A tyrosine on a helix of the bacterial large ribosomal subunit protein uL22 marks this binding site, with a methionine and a leucine one turn along and charged and polar residues around them. The binder is a helical minibinder of 68 residues. All structures and binding effects described here are computed, and would need experiments to confirm them.

Target sequence: MISKAVSKYVRRTPRKVNHVLRTIRGKNVDYAFMLLKTLKQASKDDVSKTLKSAVSNAFEKGFTDSQRIFISQAYSTEGPILKRFKPRAMGRATRRLKRLSHITIILEEKIV

Starting binder: DEVLEMARRFFPPELYEGVARNRDRLEAYLREEMARRGVSRASDLPSDDMARVLQEMERMAREELANQ

Here is the predicted structure of the unmutated complex.
Amino acid sequence: MISKAVSKYVRRTPRKVNHVLRTIRGKNVDYAFMLLKTLKQASKDDVSKTLKSAVSNAFEKGFTDSQRIFISQAYSTEGPILKRFKPRAMGRATRRLKRLSHITIILEEKIV
Amino acid sequence: DEVLEMARRFFPPELYEGVARNRDRLEAYLREEMARRGVSRASDLPSDDMARVLQEMERMAREELANQ
Repeated sequence: MISKAVSKYVRRTPRKVNHVLRTIRGKNVDYAFMLLKTLKQASKDDVSKTLKSAVSNAFEKGFTDSQRIFISQAYSTEGPILKRFKPRAMGRATRRLKRLSHITIILEEKIV
Repeated sequence: DEVLEMARRFFPPELYEGVARNRDRLEAYLREEMARRGVSRASDLPSDDMARVLQEMERMAREELANQ
């Protein structure tokens, strides 16, 4: 592992985020950014931000050759459930639970 | 060789053998896509087109390894 980035409390469900993460897992970071640009899912923006942070962290550690950097792990985990409407006497069915996500991207240097 | 250079730049090492075994087929695919986009170098492909080309090259390389 050369770097790691975590985006906490992302306002997307883990399932939606994981769909995007599967597209980039195991790929070179430059390739992954190109793939993210082709996606229409809104979650791509959250994933792209996390990936940019992970790459920036690698650059700070002296790993500046992006051709040698690949995504070794990319996953989403459940965050807290956001309860935006409290129960009311009327008990309206418009109350919604929003499951948040934490996005983790881990980069490694390619050996070749 | 553009195919092998692209593989080294964008793909994990586990795919290098699959790309090499399919080099002629992958080169033909790459040149066909370049001709459709009107470019003379793979690096001149627009980003969206490059992503699609790389995805197909990756698919072909993984398919080759699965058939070993």

At the start, that tyrosine, target Y31, is surrounded by binder F10 from helix 1, F11 from the following loop, and L54, Q55 and E58 from helix 3. Binder M50 and A51 cover the patch formed by target M34 and L35. Each step modifies the baseline, meaning the best design so far.

The first step puts A51D on the binder: predicted binding is sharply down against the baseline. The alanine rests against target M34 and L35, and with aspartate the binder has no reliable placement. The likely cost is burying a charge against hydrophobic side chains. The starting design stays.

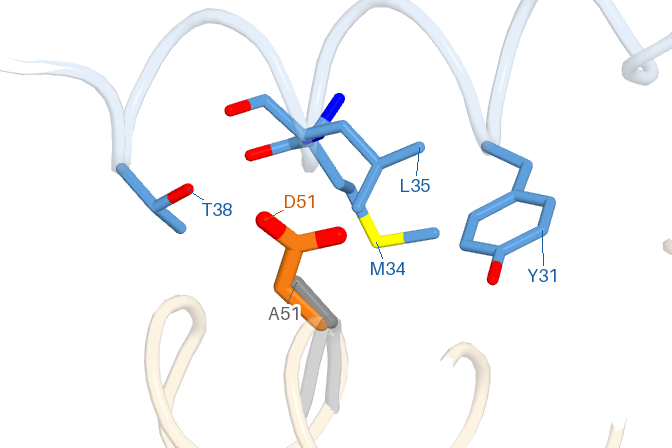
A51D laid onto the earlier design's pose, with the old side chain in gray, the new one in orange, and target Y31, M34, L35 and T38 in blue. These views use one predicted model apiece and draw its polar contacts as dashes; the text follows the consensus of the predictions, so the two can differ.

According to the prediction, R9F+Y16I makes the binder far worse at holding the target. Binder R9 in helix 1 lies against target Q67, while Y16 in helix 2 only grazes target K110. The variant gives no dependable complex, and the loss cannot be assigned to either change alone. Both are dropped.

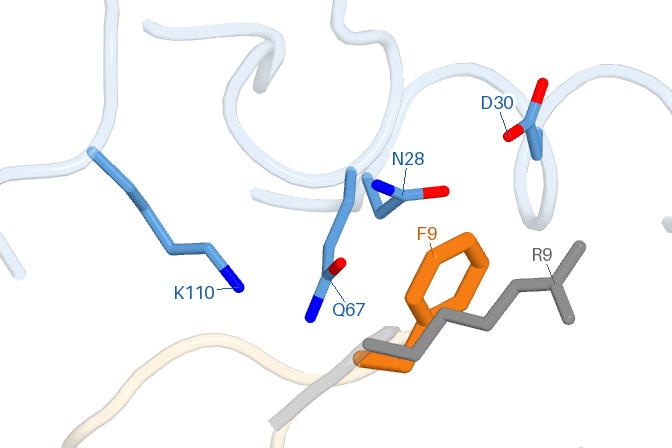
R9F with target N28, D30, Q67 and K110.

For M50K+E58H, the computed effect on binding is strongly unfavorable. Binder M50 touches target M34, and E58 forms a salt bridge to target K27 and a hydrogen bond to Y31. No clear binding mode remains. A charge beside the methionine or the loss of the acid could be responsible, and neither change is kept.

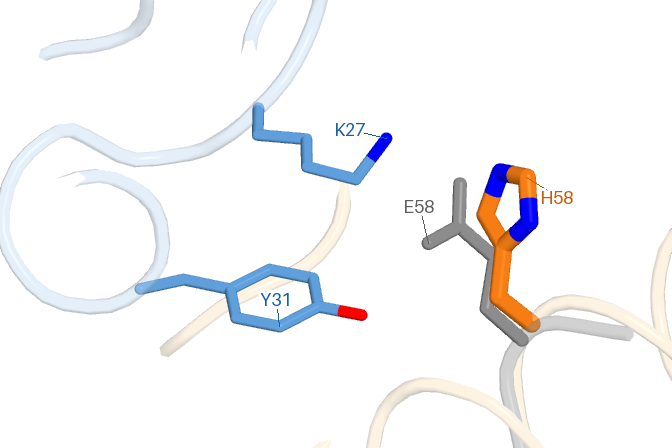
E58H laid onto the earlier design's pose, beside target K27 and Y31.

With F10H on the binder, modelled binding falls far below the baseline. The phenylalanine spans target Y31 and M34, whereas the histidine variant cannot be placed with confidence. A smaller, more polar ring probably covers this nonpolar surface poorly, and F10 stays.

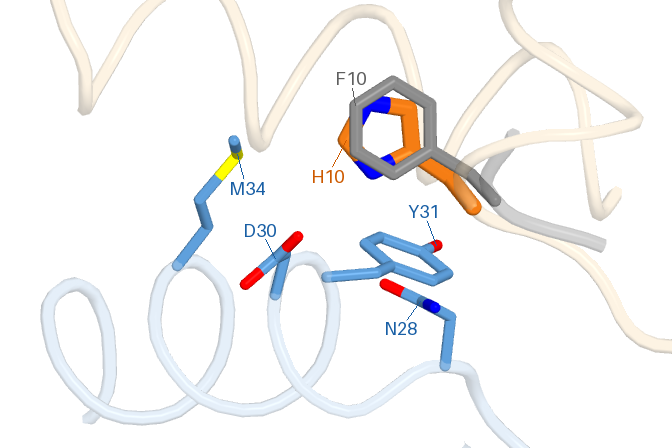
F10H with target N28, D30, Y31 and M34.

E58Q is predicted to leave the binder much worse at holding the target. Glutamine keeps the shape of glutamate and could still hydrogen-bond to target Y31, yet no convincing complex forms. This suggests that the negative charge facing target K27 matters in its own right. The glutamate is retained.

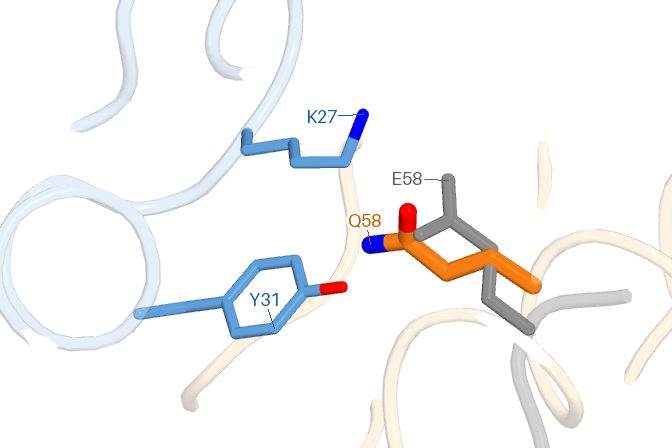
E58Q beside target K27 and Y31.

The expected effect of R9W on binding is heavily unfavorable. A flexible, charged side chain next to target Q67 becomes a large, rigid indole, and the binder's position becomes uncertain. Tryptophan may fit this polar edge badly, though there are no trustworthy new contacts to show it. The baseline stands.

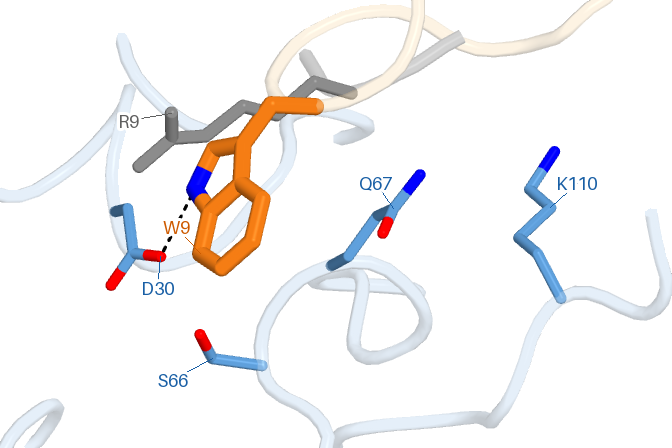
R9W with target D30, S66, Q67 and K110.

A51Y on the binder sends predicted binding far down from the baseline. A phenol ring is added where only a methyl group met target M34 and L35, and no reliable arrangement emerges, so the change is dropped. Since aspartate also fails here, room between the two helices seems limited.

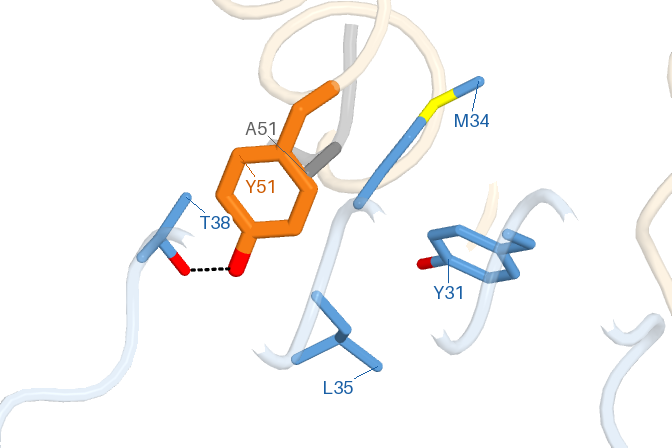
A51Y facing target Y31, M34, L35 and T38.

In the prediction, L54I makes the binder far less able to hold the target. The leucine lies against target Y31 and hydrogen-bonds to it through the backbone, while the isoleucine variant has no well-defined placement. The two are equal in size and similarly hydrophobic, so branching closer to the backbone is the probable difficulty. Leucine stays.

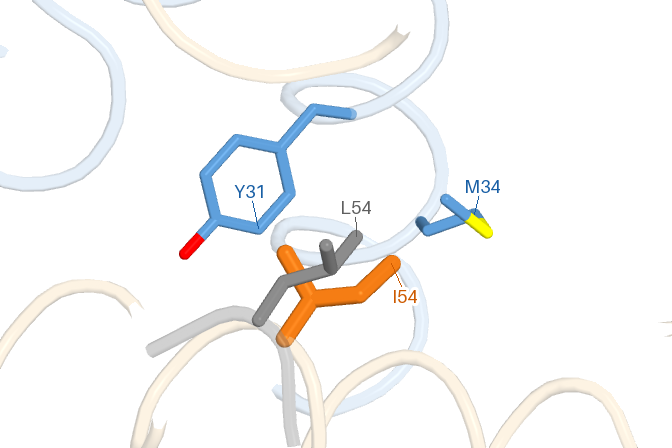
L54I beside target Y31 and M34.

F11D+E58V has a strongly unfavorable computed effect on binding. Binder F11 leans on target Y31 and makes a backbone hydrogen bond to K110, while binder E58 links target K27 and Y31. Removing both the ring and that salt bridge leaves no credible complex. The earlier E58Q result suggests that losing the glutamate could suffice, so little is learned about F11. The pair is discarded.

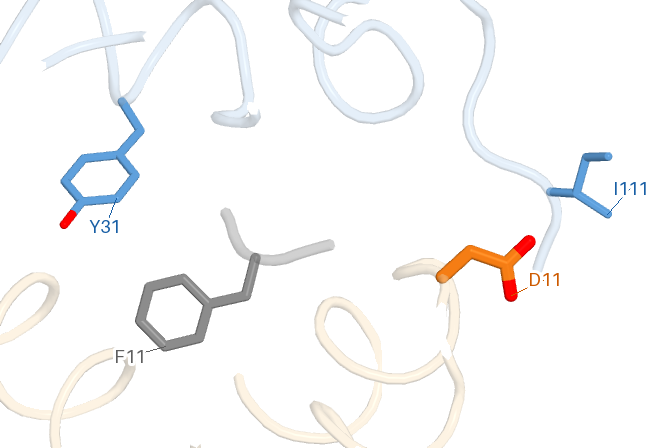
F11D laid onto the earlier design's pose, near target Y31 and I111.

With L54M on the binder, predicted binding is down against the baseline. Methionine preserves the packing and backbone hydrogen bond with target Y31 and also reaches M34, but binder Q55 no longer rests against Y31. The contacts do not clearly explain the decline, and the change is set aside.

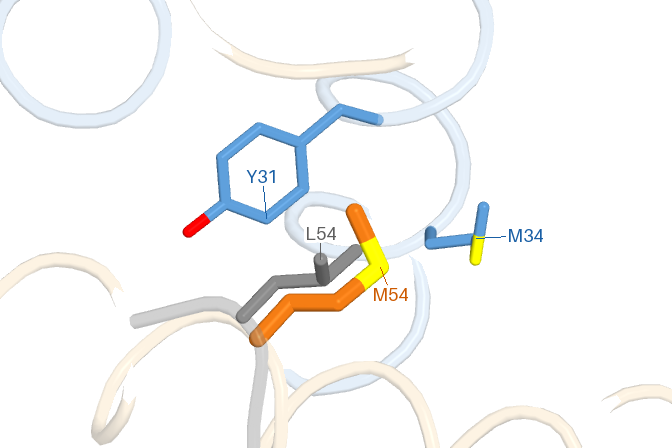
L54M with target Y31 and M34.

According to the prediction, R9Y makes the binder better at holding the target. Tyrosine keeps the arginine's contact with target Q67, settles against D30, and hydrogen-bonds to D30 and S66. Binder Q55 again loses its packing on target Y31. The hydroxyl probably suits this polar edge, which would explain why tryptophan, and phenylalanine in its paired change, bring no such gain. R9Y joins the baseline.

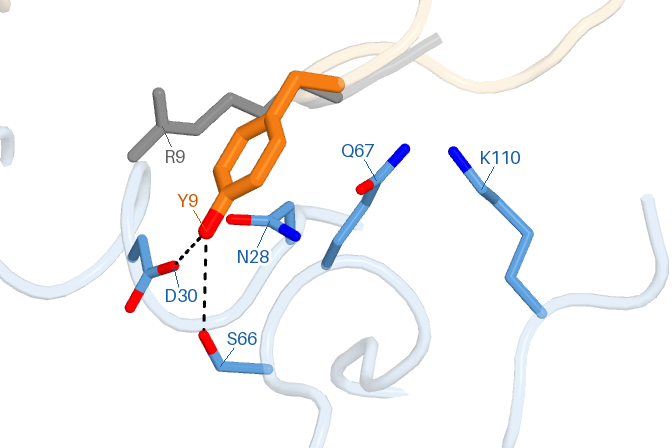
R9Y with target N28, D30, S66, Q67 and K110.

The computed effect of D48E on binding is favorable. In the baseline, this helix 3 aspartate only brushes target K37 and T38, whereas glutamate lies against both. Neighbouring binder S47 also gains contact with target M34 and K37, including a hydrogen bond to the lysine. The extra methylene seems to supply reach while keeping an acid near a positive charge. D48E is carried forward with R9Y.

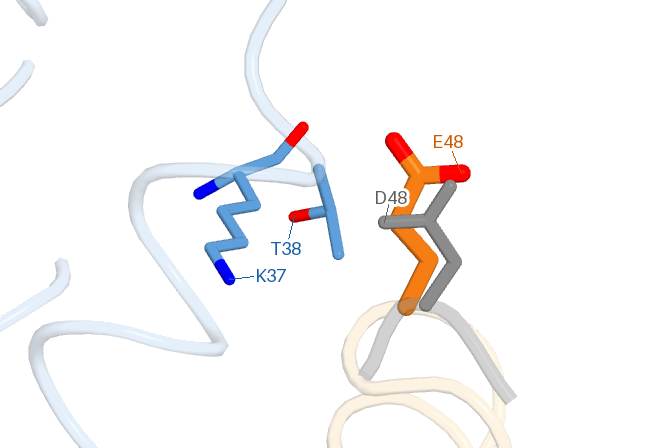
D48E beside target K37 and T38.

F10L+L54D on the binder takes modelled binding far below the baseline. Binder F10 now touches target D30, Y31 and M34, and binder L54 also meets Y31. With the ring gone and a charge introduced, the binder finds no dependable position. Both changes plausibly strip hydrophobic cover from target Y31, but their shares cannot be separated. Neither is adopted.

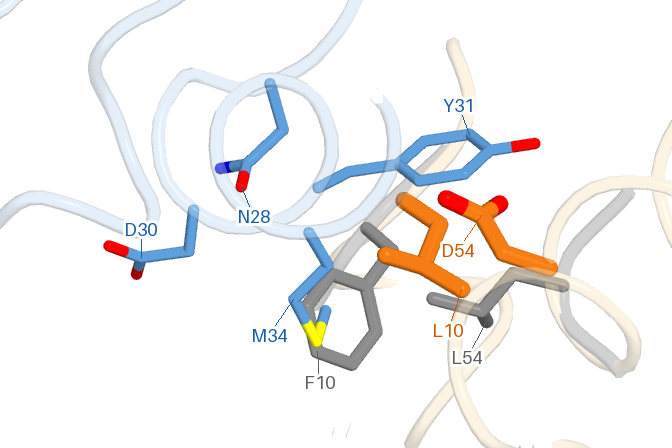
F10L+L54D laid onto the earlier design's pose, with target N28, D30, Y31 and M34.

Y9R+F11N is predicted to make the binder much worse at holding the target. The restored arginine touches target Q67 but lacks the hydrogen bonds to D30 and S66. Asparagine keeps the backbone bond to target K110 and gives up the contact with Y31. Elsewhere, binder P13 and L54 gain packing while S47 and E48 lose some. Undoing R9Y probably accounts for part of the loss, and the missing F11 ring may add to it. The baseline is unchanged.

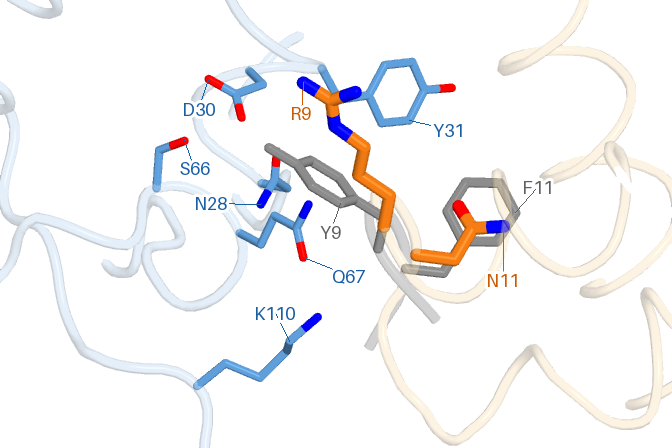
Y9R+F11N with target N28, D30, Y31, S66, Q67 and K110.

For G18A+A51G, the expected effect on binding is favorable. Binder position 18, in helix 2, has no lasting target contact before or after. Glycine at 51 only skims the target surface around M34 and L35, while binder R52 gains packing on target T38 and binder E58 on target Y31. Binder F10 and S47 lose their contacts with target D30 and M34, respectively. Glycine may let helix 3 sit closer, and alanine may steady helix 2, but neither is tested alone. Both enter the baseline.

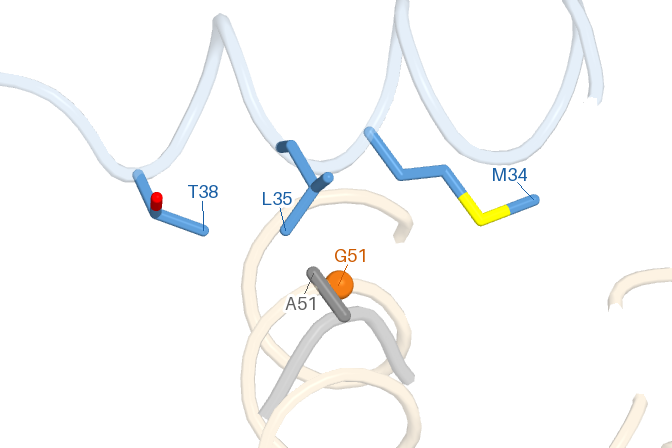
A51G facing target M34, L35 and T38.

With L54A on the binder, predicted binding drops relative to the baseline. Alanine still touches target Y31 and keeps the backbone hydrogen bond, and binder Y9 picks up contact with target N28. The smaller side chain presumably covers less of target Y31, although the contacts alone do not show why it does worse. Leucine is retained.

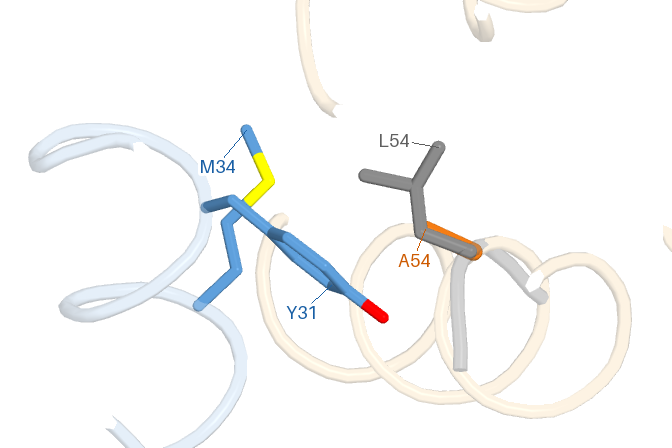
L54A beside target Y31 and M34.

The best design overall is R9Y+G18A+D48E+A51G. It is predicted to bind far better than the start, with a confidently modelled interface.

Final binder: DEVLEMARYFFPPELYEAVARNRDRLEAYLREEMARRGVSRASDLPSEDMGRVLQEMERMAREELANQ

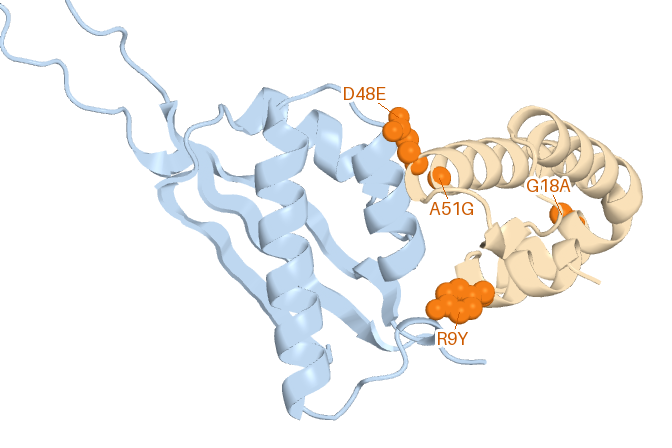
The whole final complex, with the target in pale blue, the binder in pale orange, and side chains that differ from the start as orange spheres.

The predictions favor a binder that encloses target Y31 and covers M34 with well-fitted hydrophobic groups. That means phenylalanine at binder position 10 and leucine at 54, where isoleucine, methionine and alanine all do worse. Binder F11 and M50 belong to the same cluster, though they are only changed in pairs. Position 58 favors glutamate, which pairs with target K27 while hydrogen-bonding to Y31.

At the edges, the predictions favor tyrosine at binder position 9, hydrogen-bonded to target D30 and lying against Q67, and glutamate at 48, long enough to reach target K37 and T38. Binder position 51 is best kept very small, as alanine or as glycine together with G18A. The things to avoid are charge or bulk against target M34 and L35, a polar ring at binder position 10, tryptophan at 9, and loss of the acid at 58.